Biochemist: The target is a thiamine-binding protein domain-containing protein from the TACK group, possibly just one domain: MVHAEISIYPMGTQSTSASFYIAKSIEAIRGLEGVRHEITPMGTLLEARTLGEIFEAADMMCEAVHNLGVGRVEVVLKVDSRRDKAQSMDDKMGSVKKHLGQDI

The starting minibinder is: SAELIAEIRREFRAYLDEGASPPPVFRLLRQLSLEEGDALQKEMVEAMYAHPDFTDADNQEYLAALERHFEEAMQDPEYRRRWEAQ

Structural biologist: All structures and outcomes here are computed predictions, not measurements.

Biochemist: Take Val45→Pro/Glu67→Val/Arg82→Asn/Gln86→Leu. The binder's Val45, in helix 3, touches target Asn67, Leu68 and Gly69. Its Glu67, in helix 4, meets target Gln14 and Ser17 and hydrogen-bonds to Tyr21. Arg82 has no regular partner, and terminal Gln86 touches target Arg30. What happens to the bound state?

Structural biologist: It is predicted to be greatly destabilised, with no reliable placement. Proline may distort the helix, and valine cannot replace glutamate's hydrogen bond.

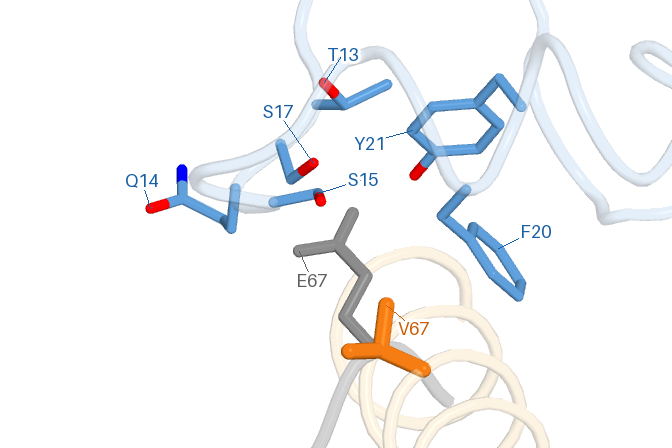
Glu67→Val near target Gln14, Ser17 and Tyr21, with the old side chain gray, the new orange and the target blue. Only one of the repeated predictions is pictured each time, with dashes for its possible hydrogen bonds; the description keeps to bonds found in a majority of the models.

Biochemist: Would Tyr49→Thr/Leu63→His/Glu67→Ile/Gln86→Trp beat the reference, our best design so far? Tyr49, in helix 3, hydrogen-bonds to target Gly69's backbone; Leu63, in helix 4, covers target Gly69 and Val70.

Structural biologist: Probably not; it is predicted to fall short, and its position is uncertain. Threonine may lack tyrosine's reach, and histidine may be too polar against valine.

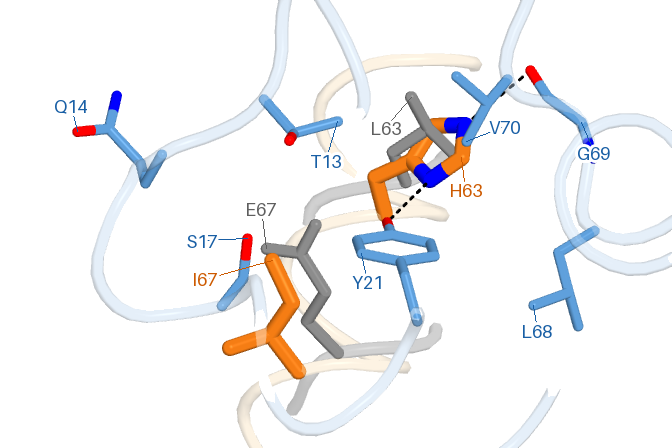
Leu63→His/Glu67→Ile near target Tyr21, Gly69 and Val70.

Biochemist: Would Val45→Lys/Tyr49→Asn/Gln60→Leu/Ala64→Leu be an upgrade? The first two face the target's Gly69 region. In helix 4, Gln60 grazes target Gly12 and Ala64 has no lasting contact.

Structural biologist: No, a large predicted downgrade, without a dependable pose. Lysine may crowd position 45, while asparagine probably cannot reach the target backbone.

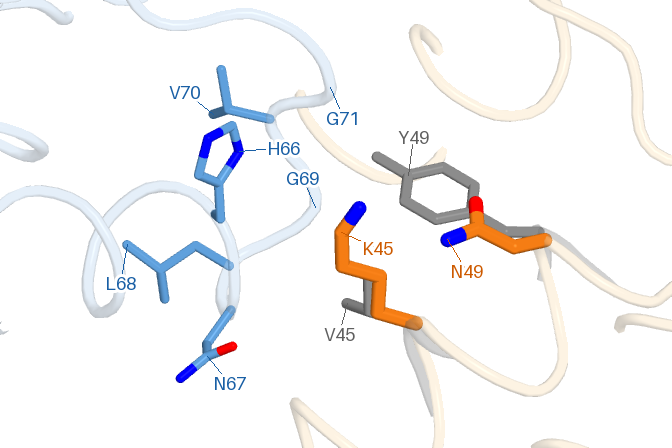
Val45→Lys/Tyr49→Asn overlaid on the reference pose, near target Asn67, Leu68 and Gly69.

Biochemist: Does Glu67→Asp/Phe70→Val/Ala85→Gln/Gln86→Met gain or lose affinity? Phe70, in helix 4, rests against target Phe20; Ala85, in helix 5, has no consistent partner.

Structural biologist: It loses predicted affinity. Yet Asp67 hydrogen-bonds to target Gln14, Ser17 and Tyr21, Val70 still meets Phe20, and Met86 reaches Ala23, Glu27 and Arg30. Losing the aromatic ring may outweigh these contacts.

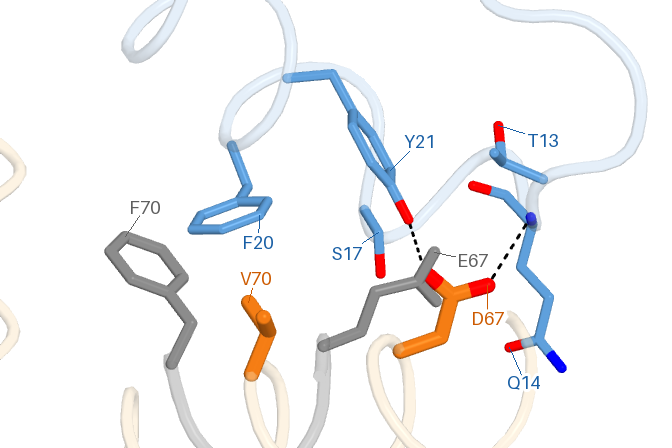
Glu67→Asp/Phe70→Val near target Ser17, Phe20 and Tyr21.

Biochemist: Does Leu63→Ala/Gln86→His affect binding? These alter the contacts with the target's Gly69–Val70 loop and Arg30, respectively.

Structural biologist: It seems to: predicted binding weakens sharply, and no clear arrangement emerges. Alanine may leave Val70 poorly covered, though histidine could contribute.

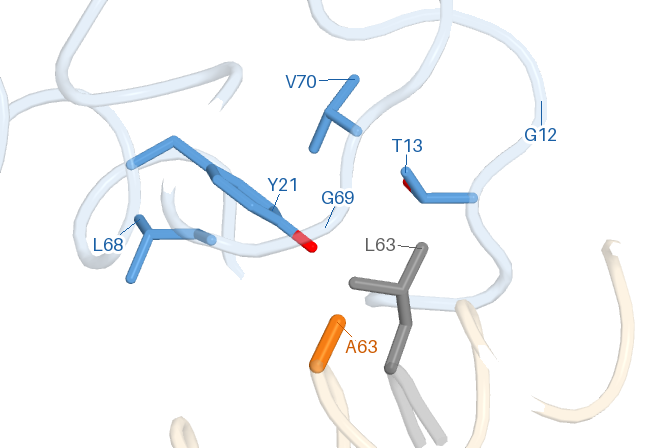
Leu63→Ala near target Gly69 and Val70.

Biochemist: Is Val45→Glu/Glu67→Arg harmful or helpful? It puts charge beside target Leu68 and reverses the charge facing target Tyr21.

Structural biologist: Very harmful, by prediction, with no credible docking. Burying glutamate could be costly, and arginine cannot accept hydrogen bonds as Glu67 does.

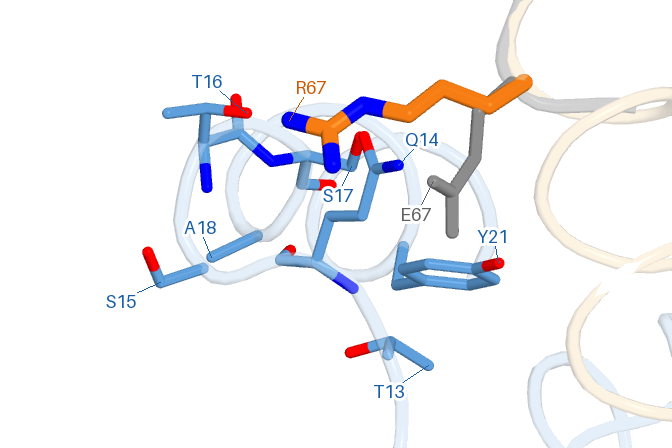
Glu67→Arg overlaid on the reference pose, near target Gln14, Ser17 and Tyr21.

Biochemist: How does Tyr49→Glu/Asn59→Arg/Glu67→Lys/Phe70→Ala affect the bound state? Asn59, in helix 4, shares Tyr49's partner, the target's Gly69 backbone.

Structural biologist: The modelled complex is severely destabilised and loses its defined pose. Several hydrogen bonds and the Phe20 packing are disturbed together, so blame cannot be assigned.

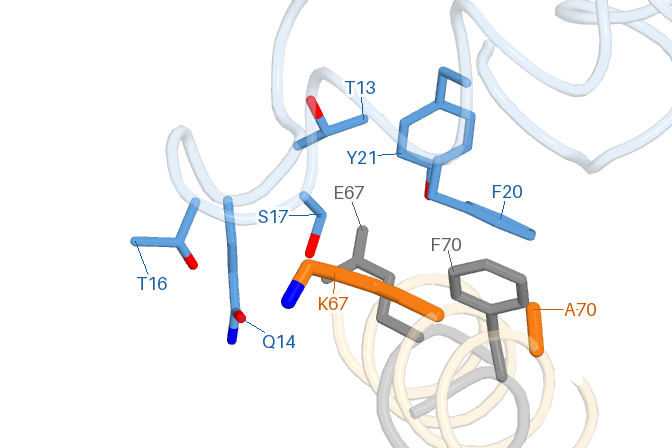
Glu67→Lys/Phe70→Ala overlaid on the reference pose, near target Phe20 and Tyr21.

Biochemist: Would Val45→Ala/Ala85→Met beat the reference? It trims the side chain against target Asn67, Leu68 and Gly69 and enlarges one without steady contacts.

Structural biologist: Most likely, yes, according to the prediction, and it becomes the reference. Ala45 touches only Asn67, and Met85 finds no partner. The binder's Tyr49 now lies against Gly69 and hydrogen-bonds to the target's His66 and Val70 backbones instead. Alanine may make room for this, though neither mutation is isolated.

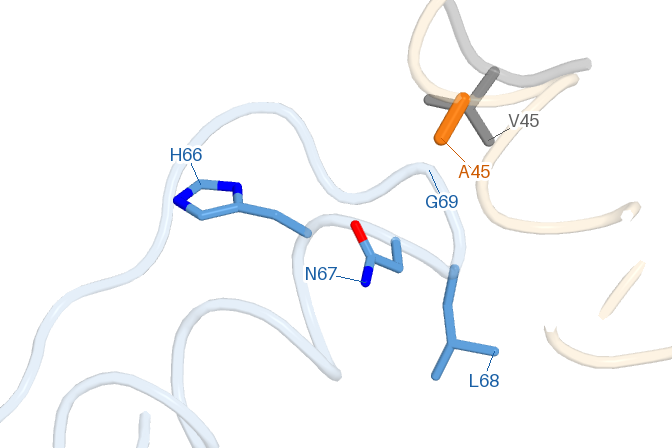
Val45→Ala near target Asn67, Leu68 and Gly69.

Biochemist: Would Tyr49→Ser/Tyr62→Arg be an upgrade? Tyr49 now spans target His66 and Gly69 through Gly71; Tyr62, in helix 4, brushes target Leu68 and Gly69.

Structural biologist: No, a steep predicted downgrade, with placement unresolved. Serine keeps a hydroxyl but lacks the ring that probably positions it and covers the loop.

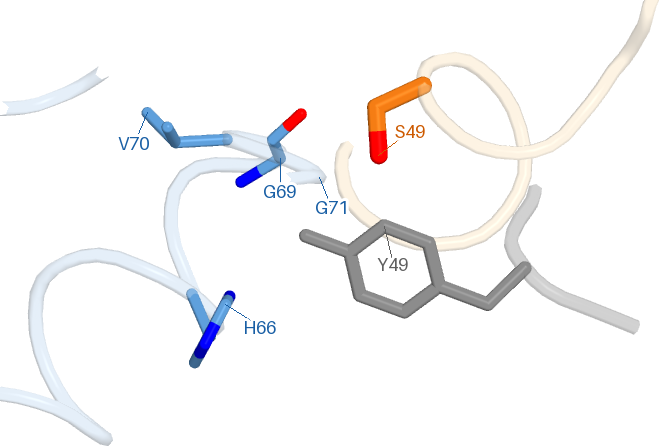
Tyr49→Ser overlaid on the reference pose, near target His66, Gly69 and Val70.

Biochemist: Does Asp38→Phe/Glu71→Lys gain or lose affinity? Asp38, in helix 3, forms a salt bridge with target Lys24 but sits near negatively charged Glu27. Glu71, in helix 4, skims target Thr16 and Ser17.

Structural biologist: Predicted affinity falls heavily, and no pose is trustworthy. Phenylalanine offers those charged residues no hydrogen bonds, although the charge reversal may also matter.

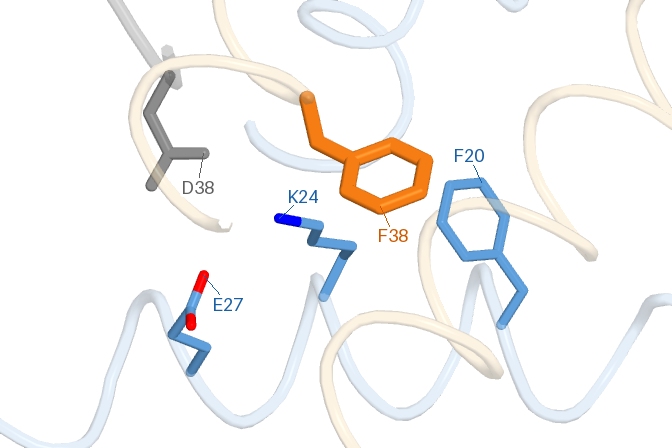
Asp38→Phe overlaid on the reference pose, near target Lys24 and Glu27.

Biochemist: Does Tyr62→Phe/Leu66→Lys affect binding? Tyr62 touches the target only lightly; Leu66, also in helix 4, contacts target Phe20.

Structural biologist: It seems to: modelled binding weakens greatly, leaving no settled orientation. Putting charge against Phe20 seems likelier to hurt than removing tyrosine's hydroxyl.

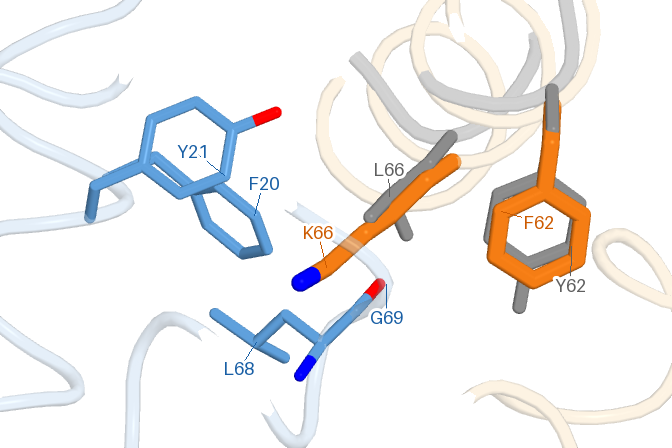
Tyr62→Phe/Leu66→Lys overlaid on the reference pose, near target Phe20 and Leu68.

Biochemist: Is Met48→Tyr/Gln86→Tyr harmful or helpful? Met48, in helix 3, grazes target Gly69, and Gln86's backbone now hydrogen-bonds to target Arg30.

Structural biologist: Strongly harmful in the prediction, with no convincing placement. The rings may be too bulky, but these modest contacts explain little.

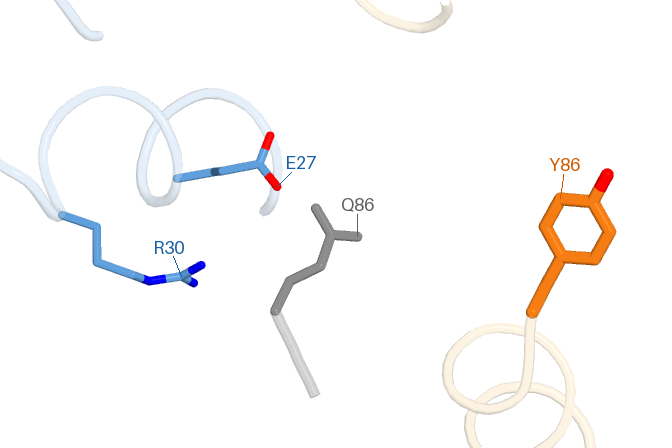
Gln86→Tyr overlaid on the reference pose, near target Glu27 and Arg30.

Biochemist: What does Lys42→Arg/Asn59→Leu do to the bound state? Lys42, in helix 3, touches target Asn67 and shares a backbone hydrogen bond with it. Asn59 now bonds to the target's Gly69 and Gly71 backbones.

Structural biologist: It is predicted to be much less stable, and the binder shifts. Arg42 and Leu59 still touch Asn67 and Gly69, but those hydrogen bonds vanish, and Tyr49 switches partners. The exposed backbone probably needs asparagine's amide.

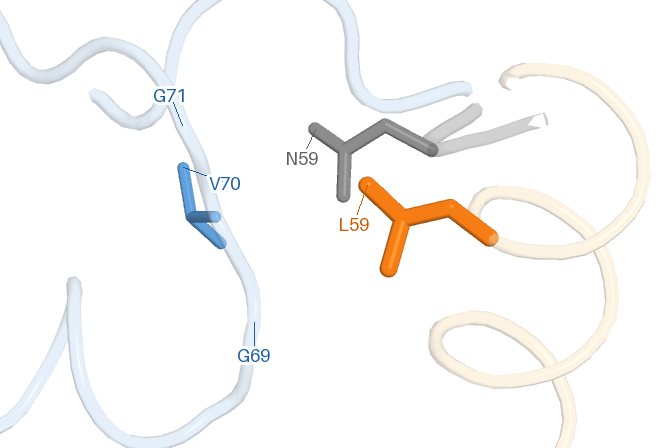
Asn59→Leu near target Gly69, Val70 and Gly71.

Biochemist: Would Pro23→Asp/Leu34→Asn beat the reference? These sit in helices 2 and 3, and neither regularly touches the target.

Structural biologist: Most likely, yes; predicted binding improves, making this the reference. Neither new residue makes a steady contact, so the interface doesn't explain the gain.

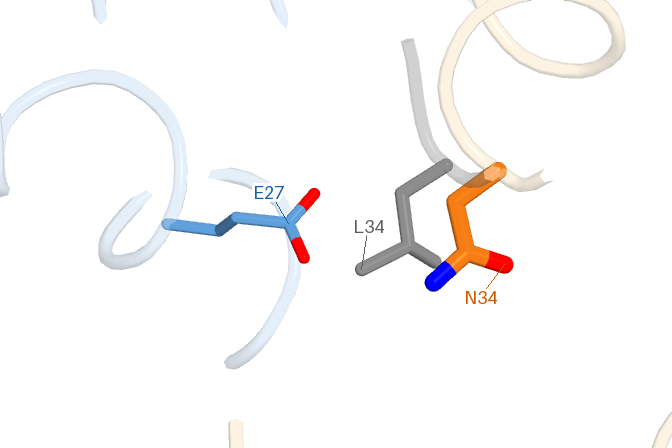
Leu34→Asn near target Glu27.

Biochemist: Would Asn59→Asp/Gln60→Glu/Tyr62→Gly/Glu67→Leu be an upgrade? Asn59 holds the target's Gly69–Gly71 loop, Gln60 and Tyr62 touch lightly, and Glu67 now hydrogen-bonds to target Gln14 and Tyr21.

Structural biologist: No, a major predicted downgrade, with no well-defined complex. Aspartate loses asparagine's hydrogen-bond donor, leucine's side chain makes no such bonds, and glycine may loosen helix 4.

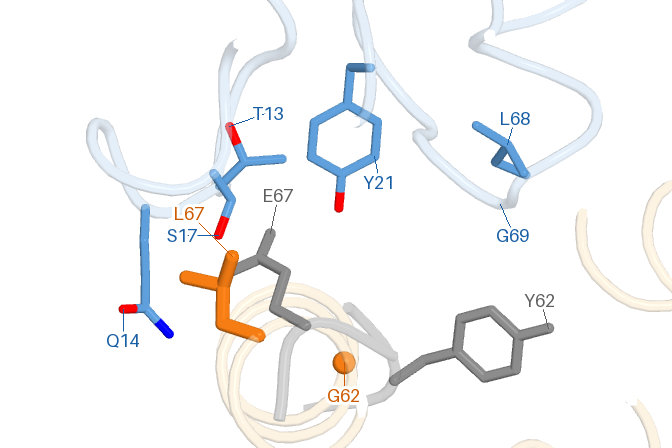
Tyr62→Gly/Glu67→Leu overlaid on the reference pose, near target Gln14, Tyr21 and Leu68.

Biochemist: Does Arg30→Phe/Gly37→Phe/Asp38→Asn/Asp76→Asn gain or lose affinity? Asp38 pairs with target Lys24, near Glu27. The binder's Arg30 in helix 2, Gly37 in helix 3 and Asp76 in a loop have no lasting contacts.

Structural biologist: It gains predicted affinity and becomes the reference. Phe37 lies against target Phe20 and Lys24, while Asn38 and the earlier Asn34 each hydrogen-bond to Lys24 and Glu27. Phe30 and Asn76 stay unengaged. Added packing and relief of repulsion from Glu27 plausibly both help.

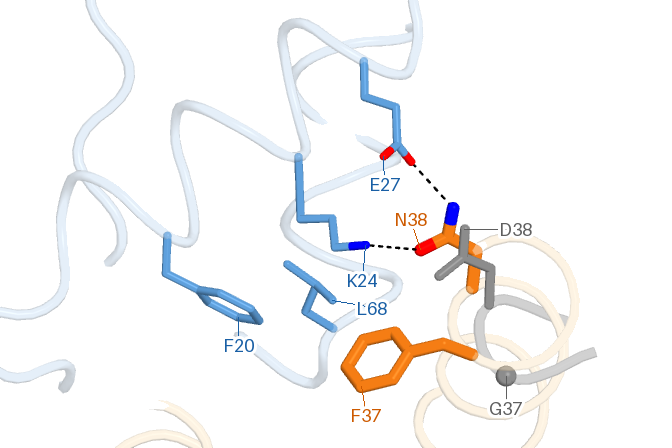
Gly37→Phe/Asp38→Asn near target Phe20, Lys24 and Glu27.

Biochemist: Does Ala65→Lys/Met85→Ala affect binding? Neither position, in helices 4 and 5, consistently contacts the target.

Structural biologist: It seems to: predicted binding weakens, so the reference stays. Neither replacement finds a partner. The binder gains contacts with target Leu68, but Asn59 loses its bond to Gly71, and Glu67 its bond to Gln14's side chain. The effect is presumably indirect.

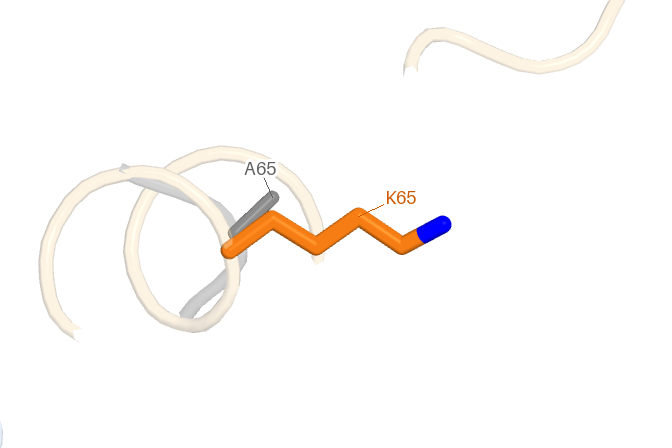
Ala65→Lys, with no target residue close enough to draw.

Biochemist: Which design comes out best?

Structural biologist: The one carrying Val45→Ala/Ala85→Met, Pro23→Asp/Leu34→Asn and Arg30→Phe/Gly37→Phe/Asp38→Asn/Asp76→Asn. It is predicted to bind far better than the start, with a well-defined interface: SAELIAEIRREFRAYLDEGASPDPVFRLLFQLSNEEFNALQKEMAEAMYAHPDFTDADNQEYLAALERHFEEAMQNPEYRRRWEMQ

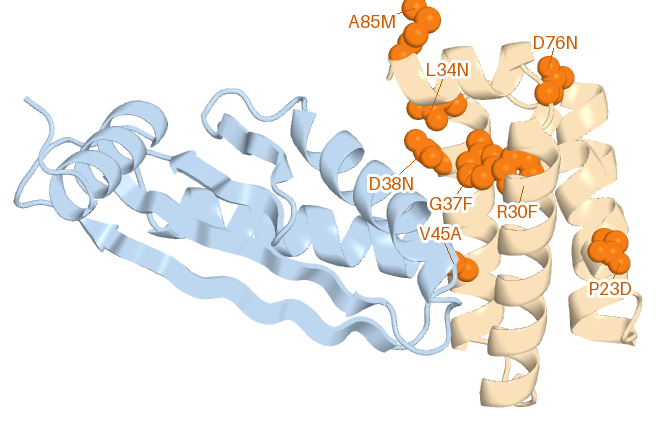
The final complex, with the target pale blue, the binder pale orange and side chains differing from the start as orange spheres.

Biochemist: So what does this target want from a binder?

Structural biologist: The predictions favor hydrophobic cover for target Phe20, supplied by the binder's Phe37, Leu66, Phe70 and Trp83. Around the target's His66–Gly71 stretch, they favor small Ala45, Leu63 for packing, and Tyr49 and Asn59 for backbone hydrogen bonds. Binder Glu67 suits target Gln14 and Tyr21, while neutral amides at 34 and 38 can engage both Lys24 and Glu27.

They disfavor proline or charge at binder position 45, charge at 66, a bulky hydrophobe at 38, shrinking 49, 63 or 70, and replacing Asn59 or Glu67. Every variant combines mutations, so these individual preferences remain inferences.